The target is a short-chain dehydrogenase from Oppiella nova.

Target sequence: MYSMSKTALDMFTKCVALELGPKGIRANVVNPGPVKTEFIEIYRNVTKAKSDELYEEGAKRCPIGRVGEPLDVSKAVLYLTSDDASFVTGSNFVVDGGAQYV

Starting minibinder sequence: SSQSLIFIFIFEFDSEKAESFSKEEYKEFFKRLIKSLDLEEEDEKELEELIDEVIDRLKNGKKVYHVPFRAKQKSGEIINIEIYIFVKNKKQ

Predicted structure:
């Protein structure tokens, strides 16, 4: 049933290396882990105490000890789009607080 | 352990080399990328059209085009796709 994610990321990396690099195009992927959803208390009709409980369960899956925030992901995007990353292409840039190792 | 799948793709185009690389070639690359995401047919077609419109409107300079898209894969999985496309005006 499940068909995709790692294969798509591998394909993206290969396409960048084989087609776009020589044409002066950098292309990268940011691979975020668990990230706080906006307005969970409103959209899920749950109390703040229940919302805190959900985030604490997510935090247990991240060695850093918390779930990510949208800003954690935005900072990676900002770096990869900046001149400081001019030699970075074909990267699968993981931003997950260590979750993939748990 | 299911989690929302988020795919964030960032493409930087060199504006000086962009003149030697046709918009049709860019569109064909993105069609291959989108196909690799294994989306339901309606979502695949809609994302292709959105990207085609962005490619048609690419301009020299530092403008970032952000295409957020929520799609259903053929597996039934819901994914969030965010594509950042920008053109960097390079002098060299």
């Amino acid at each position: 049933m499940y068909s995709m994610s790692k294969t798509a990321l591998d394909m993206f990396t290969k396409c960048v290396a084989l087609e776009l690099g020589p044409k002066g195009i950098r292309a990268n992927v940011v691979n975020p882990g668990p990230v706080k959803t906006e307005f969970i208390e409103i959209y899920r009709n749950v109390t703040k105490a229940k919302s805190d409980e959900l985030y604490e369960e997510g935090a247990k899956r991240c060695p850093i000890g918390r779930v990510g925030e949208p800003l954690d992901v935005s900072k990676a995007v900002l770096y990869l789009t900046s001149d400081d990353a001019s030699f970075v292409t074909g990267s699968n840039f993981v931003v997950d607080g260590g979750a993939q190792y748990v | 352990s299911s989690q929302s799948l988020i795919f964030i793709f960032i493409f930087e185009f060199d504006s000086e080399k962009a003149e030697s690389f046709s918009k049709e070639e860019y569109k064909e690359f993105f069609k291959r990328l989108i196909k690799s995401l294994d989306l339901e047919e309606e979502d695949e077609k809609e994302l292709e059209e959105l990207i085609d419109e962005v490619i048609d409107r690419l301009k020299n300079g530092k403008k970032v085009y952000h295409v957020p898209f929520r799609a259903k894969q053929k597996s039934g999985e819901i994914i969030n796709i965010e594509i950042y496309i920008f053109v960097k005006n390079k002098k060299q």

Every structure and outcome here comes from prediction, and no binding was measured.

## Mutant 1: F86L

The binder's Phe86, on its third strand, rests against the target's Thr81. With leucine there, predicted binding is essentially unchanged. Leucine reaches the same residue in a shifted pose, so the ring seems dispensable. The starting design remains the incumbent.

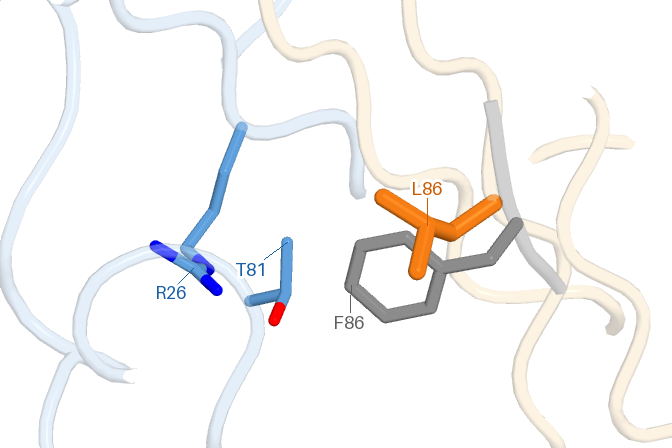
F86L near the target's Arg26 and Thr81, with the old side chain gray, the new one orange and target residues blue. Only one of the repeated predictions is pictured each time, with dashes for its possible hydrogen bonds; the text goes by what most predictions agree on, which may be fewer bonds.

## Mutant 2: I6Q, E12D, Q73F

The binder's loop residue Ile6 touches the target's Pro32, and its second-strand Gln73 grazes Met4. Glu12, on its first strand, makes a backbone hydrogen bond and a salt bridge with the target's Arg26 but lies near the negatively charged Asp83.

The calculation favors this mutant, which becomes the incumbent. The binder settles differently: Gln6 still touches Pro32, Phe73 meets the target's helix at Ser5 and Leu9, and Asp12 keeps both Arg26 bonds without crowding Asp83. Less repulsion and added hydrophobic contact are both plausible causes, which this mutant cannot separate.

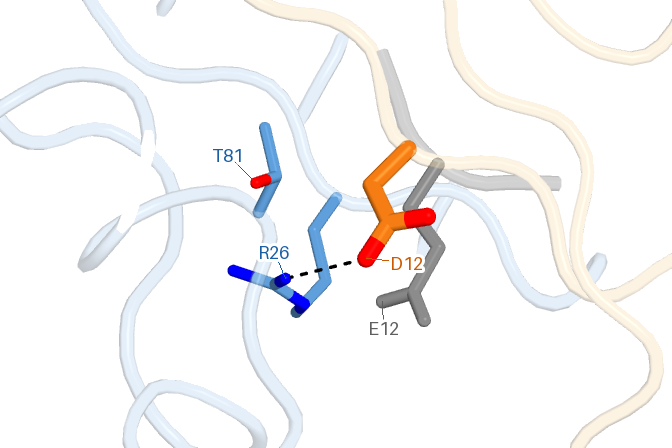
E12D with the target's Arg26 and Thr81.

## Mutant 3: D14T

Asp14, in the loop after the binder's first strand, forms a backbone hydrogen bond with the target's Gly24. Predicted binding is stronger with threonine, and the change is carried forward. Thr14 has no lasting target contact, but the binder's Ser15 now meets Gly24, its Lys17 meets Lys23 and its Phe11 reaches Phe12. The benefit may come from how the neighbors rearrange.

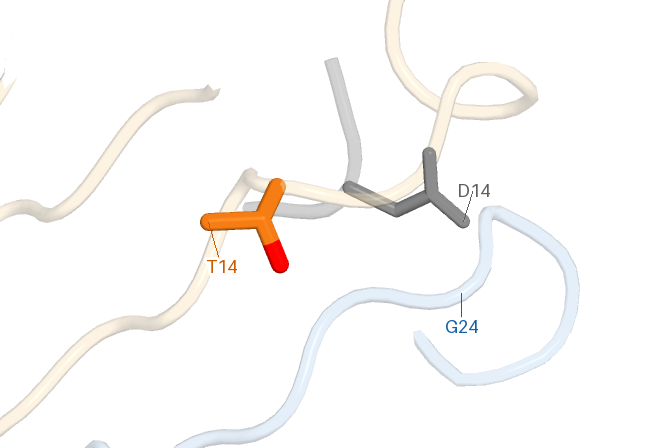
D14T beside the target's Gly24.

## Mutant 4: F7Y, Y26A, I34F

The binder's first-strand Phe7 lies against the target's Lys6, Leu9 and Val29. On its second helix, Tyr26 touches the target's Leu20 and Ile25, and Ile34 touches Phe12.

The mutant scores level with the incumbent and is not kept. Tyr7 contacts Val29 and Asn31, while Ala26 and Phe34 make no consistent target contact. The binder's Phe11 picks up Leu20, which may offset part of the loss.

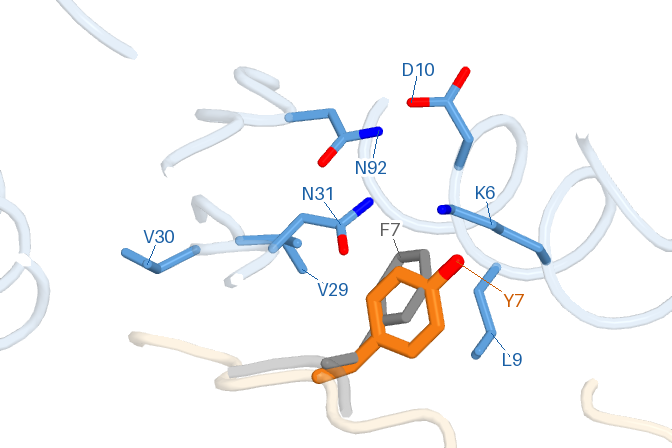
F7Y among the target's Lys6, Leu9, Asp10, Val29, Val30 and Asn31.

## Mutant 5: D12L

The binder's Asp12 holds the target's Arg26 through both backbone and side chain. Leucine is disfavored by the calculation, so aspartate stays. Leu12 only brushes Arg26 and Leu80, and both bonds are gone. A nonpolar side chain cannot pair with arginine's charge, which probably contributes.

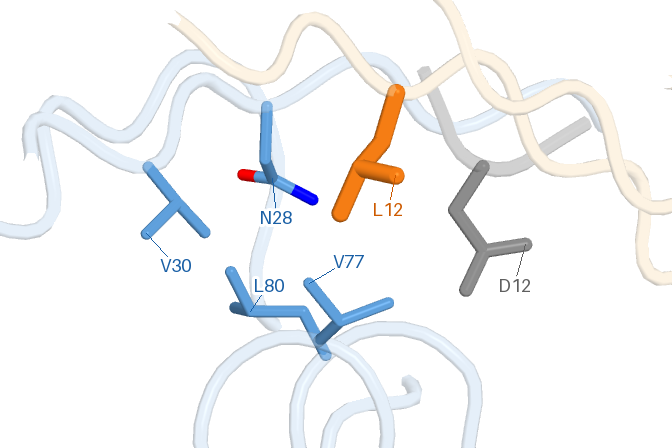
D12L with the target's Asn28, Val30, Val77 and Leu80, the old binder overlaid on the new pose.

## Mutant 6: I10A, D12M, S75F

The binder's Ile10 pairs its backbone with the target's Asn28 and touches Val77, Asp12 binds Arg26, and the loop residue Ser75 hydrogen-bonds to Ser5.

Predicted binding is much weaker, and the incumbent stands. Ala10 and Met12 merely graze the target's strand, while Phe75 trades a hydrogen bond for contact with Met4 and Ser5. Loss of strand pairing is a likely cause, though no single change can be blamed.

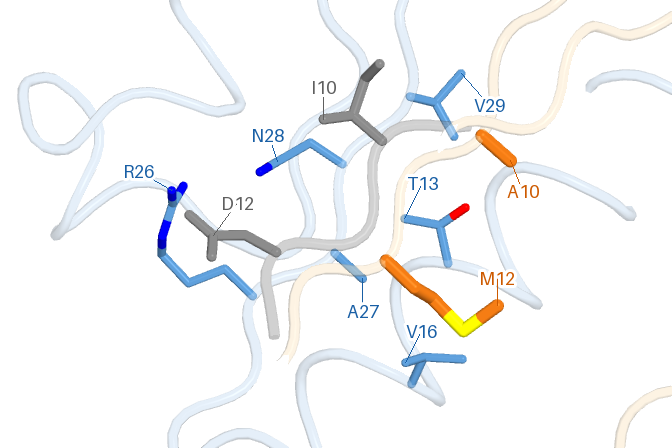
D12M and I10A with the target's Thr13, Val16 and Arg26 through Val29, the old binder overlaid on the new pose.

## Mutant 7: D12S

Serine replaces the binder's Asp12, the charge partner of the target's Arg26. The mutant scores far below the incumbent and is dropped. Ser12 retains the backbone hydrogen bond but has no salt bridge, suggesting that backbone pairing alone is insufficient here. The contacts do not explain why serine fares worse than leucine.

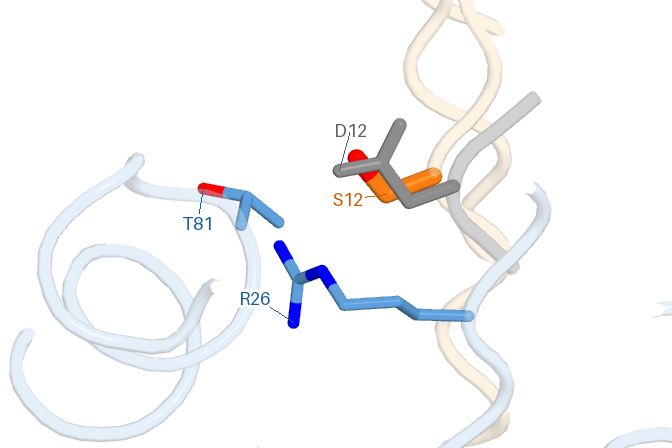
D12S with the target's Arg26 and Thr81.

## Mutant 8: I10R

The binder's Ile10 bonds to the backbone of the target's Asn28 and leans on Val77. Arginine leaves predicted binding about the same and is not adopted. The binder's strand slides, and Arg10 pairs with the backbone of Arg26, hydrogen-bonds to Thr81 and forms a salt bridge with Asp83. These gains may be canceled by the lost Val77 contact and the nearby positive charge of Arg26.

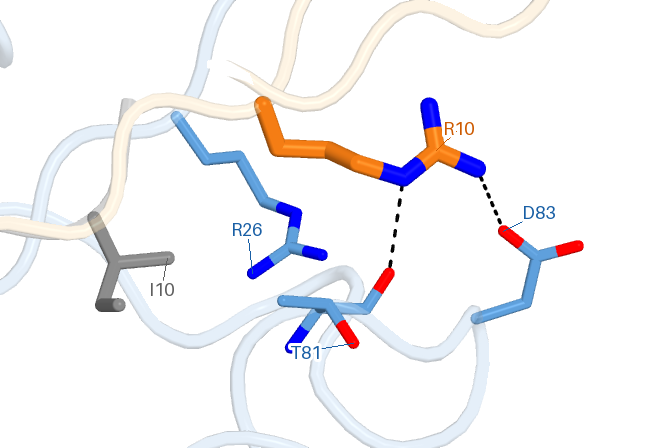
I10R with the target's Arg26, Thr81 and Asp83, the old binder overlaid on the new pose.

## Mutant 9: I8W, S75Q, I81W

The binder's Ile8 pairs its backbone with the target's Val30 and touches Pro32. Its Ser75 hydrogen-bonds to Ser5, and its third-strand Ile81 contacts Leu9.

Predicted binding is reduced, leaving the incumbent in place. Trp8 touches Val30 and Val77 without the backbone bond, Gln75 only skims Met4, and Trp81 keeps Leu9. Either lost hydrogen bond could matter, as could the bulk of the tryptophans.

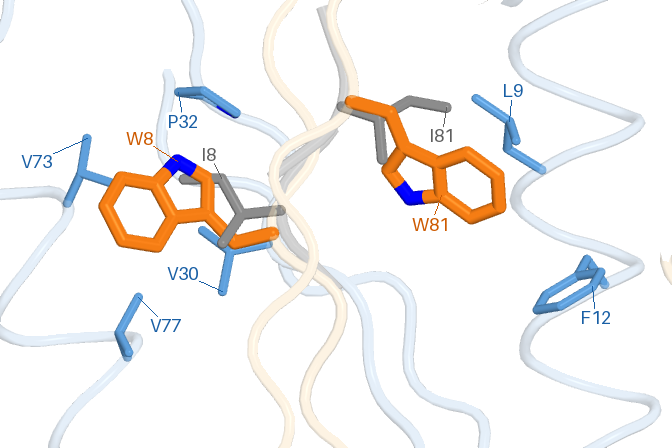
I8W and I81W with the target's Leu9, Phe12, Val30, Pro32, Val73 and Val77.

## Mutant 10: D12F, E77H

The binder's Asp12 binds the target's Arg26, and its third-strand Glu77 hydrogen-bonds to Ser3 and Ser5. The calculation strongly disfavors the pair, and neither is kept. His77 retains only Ser5, while the binder's Phe12 loses both Arg26 bonds. Earlier substitutions make position 12 the likelier cause, although histidine may contribute.

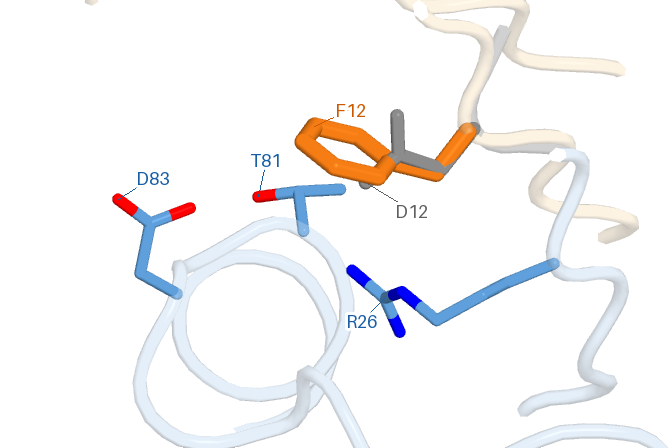
D12F with the target's Arg26, Thr81 and Asp83.

## Mutant 11: F7V, F11V

On the binder's first strand, Phe7 touches the target's Lys6, Leu9 and Val29, and Phe11 touches Phe12, Val16 and Ala27.

Predicted binding is effectively unchanged, so the incumbent holds. Val7 makes only glancing contacts, and Val11 meets the target's Ile25. The binder's Gln6 takes over the Val30 backbone bond from Ile8, so a shift in strand register may compensate for the missing rings.

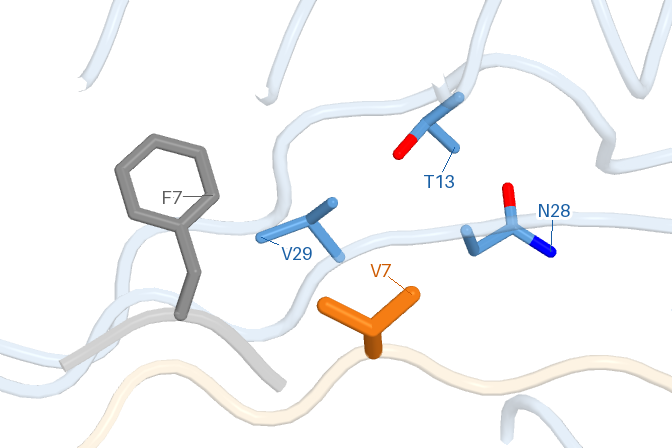
F7V with the target's Thr13, Asn28 and Val29, the old binder overlaid on the new pose.

## Mutant 12: F21V, E82L

The binder's loop residue Phe21 contacts the target's Leu20 and Lys23, while its third-strand Glu82 has no persistent target contact.

The mutant scores above the incumbent and replaces it. Val21 keeps only Lys23, and Leu82 also stays clear of the target. The contacts do not explain the gain, and neither change can be credited alone.

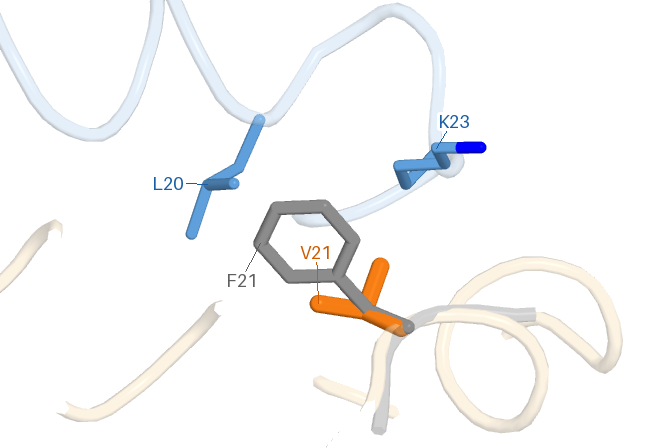
F21V with the target's Leu20 and Lys23.

## Mutant 13: F7Y, D12N, L37N

The binder's Phe7 touches the target's Lys6, Leu9, Asp10 and Val29, and Asp12 binds Arg26. Its second-helix Leu37 sits against the target's Ala8, Leu9 and Phe12.

Predicted binding is sharply reduced, and the mutant is discarded. Tyr7 adds a hydrogen bond to Asp10. Asn12 keeps its backbone pairing and bonds to Thr81 but lacks the salt bridge, and polar Asn37 hardly reaches the hydrophobic patch. Either asparagine could account for the drop.

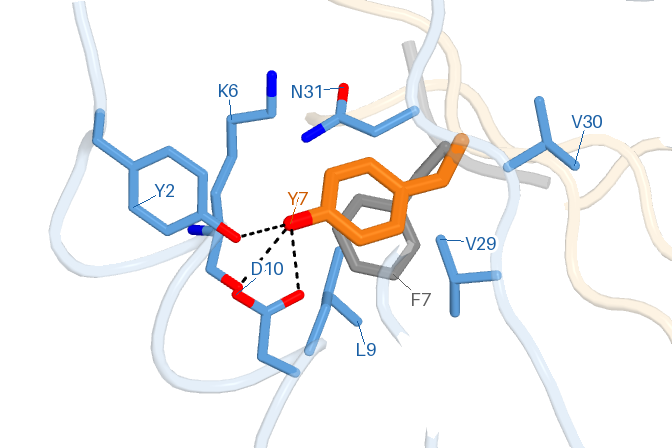
F7Y with the target's Tyr2, Lys6, Leu9, Asp10, Val29, Val30 and Asn31.

## Mutant 14: D12E

The binder's Asp12, paired with the target's Arg26, reverts to the starting glutamate. Predicted binding is far weaker, so aspartate remains. Both Arg26 bonds survive, but the longer side chain again brings its charge near the target's Asp83, and the binder's Phe11 loses the target's Phe12. Placement of the charge seems to matter as well as its presence, which supports a role for E12D in mutant 2.

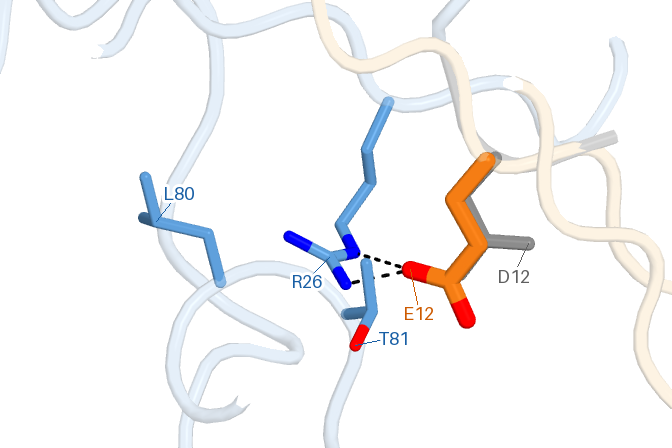
D12E with the target's Arg26, Leu80 and Thr81.

## Mutant 15: L5G, D12E, I81L

The binder's loop residue Leu5 grazes the target's Pro32, Asp12 binds Arg26, and Ile81 touches Leu9. This combination scores far below the incumbent and is set aside. Gly5 loses contact, Leu81 keeps Leu9, and Glu12 again approaches Asp83. D12E alone caused a large drop, so it could explain this one.

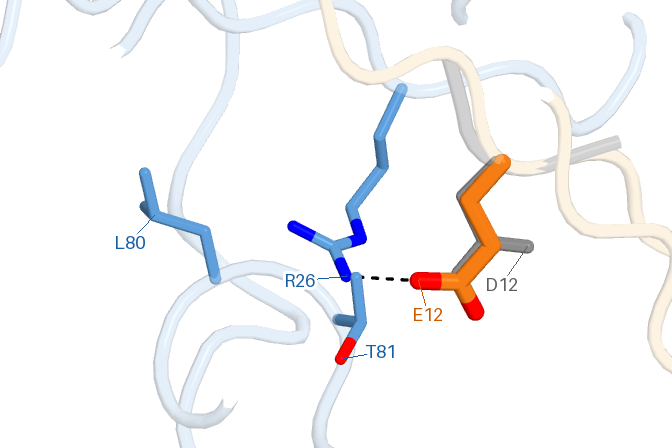
D12E, within the triple mutant, with the target's Arg26, Leu80 and Thr81.

## Mutant 16: T14D

The binder's Thr14, which has no stable target contact, returns to aspartate. The calculation disfavors the reversal, and threonine stays. Asp14 recovers its backbone bond to the target's Gly24, but the binder's Phe11, Ser15 and Ala18 lose contact with Phe12, Gly24 and Ile25, respectively. As in mutant 3, the surrounding fit appears to outweigh that bond.

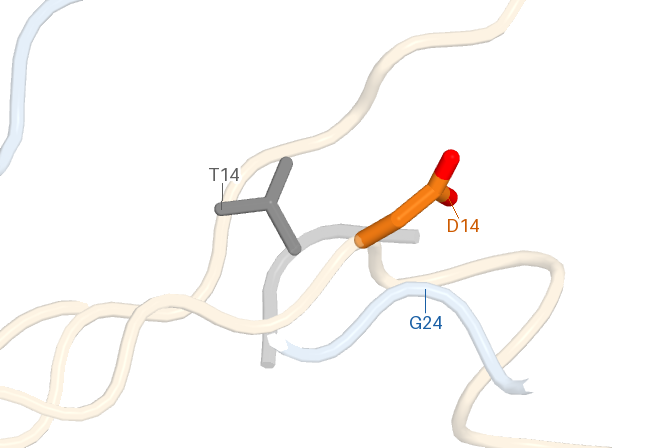
T14D beside the target's Gly24.

## Mutant 17: I81L

The binder's Ile81 rests on the target's Leu9. With leucine, predicted binding is essentially unchanged, and the incumbent is retained. The contact persists, suggesting that either aliphatic shape suits this spot.

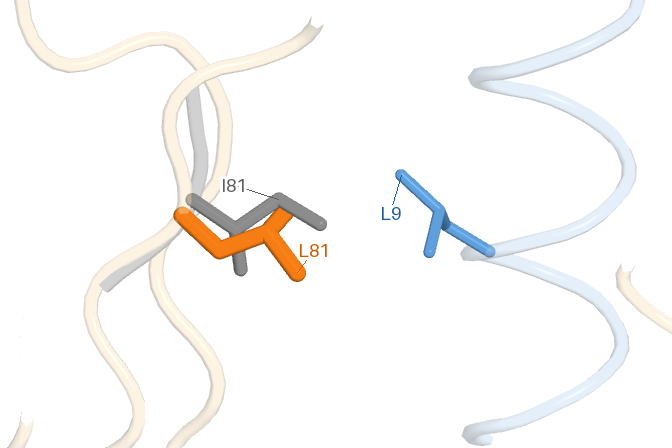
I81L beside the target's Leu9.

## What the predictions favor

The best design is mutant 12, carrying I6Q, E12D, D14T, F21V, Q73F and E82L. It scores far above the starting design, and its interface is predicted with confidence.

Final sequence: SSQSLQFIFIFDFTSEKAESVSKEEYKEFFKRLIKSLDLEEEDEKELEELIDEVIDRLKNGKKVYHVPFRAKFKSGEIINILIYIFVKNKKQ

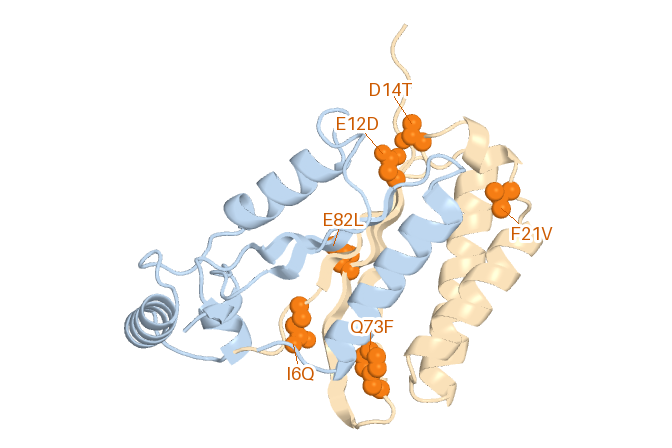
The final complex, with the target pale blue, the binder pale orange and side chains that differ from the start shown as orange spheres.

The predictions favor a binder strand running along the target's strand, with binder positions 8, 10 and 12 making backbone bonds to Val30, Asn28 and Arg26. Position 12 is the most clearly demanding. Aspartate there pairs with Arg26 while staying clear of Asp83, and every mutant that replaces it scores lower. At position 14, threonine is favored over aspartate, apparently through its effect on neighboring contacts.

Hydrophobic side chains carry much of the remaining interface. The binder's Phe7, Phe9, Leu37, Phe73, Ile79 and Ile81 surround the target's Leu9. Its Phe11, Phe30, Leu33 and Ile34 meet the target's Phe12, and its Tyr26 and Phe29 cover Leu20. Few of these were tested alone, and some tolerate change. Leucine serves equally well at 81 or 86, and the binder can accommodate valines at 7 and 11, or arginine at 10, by shifting.

Above all, the predictions argue against a longer acid or an uncharged residue at binder position 12, and against aspartate at 14. On weaker evidence from combined changes, they also discourage tryptophan at 8 and a polar residue at 37.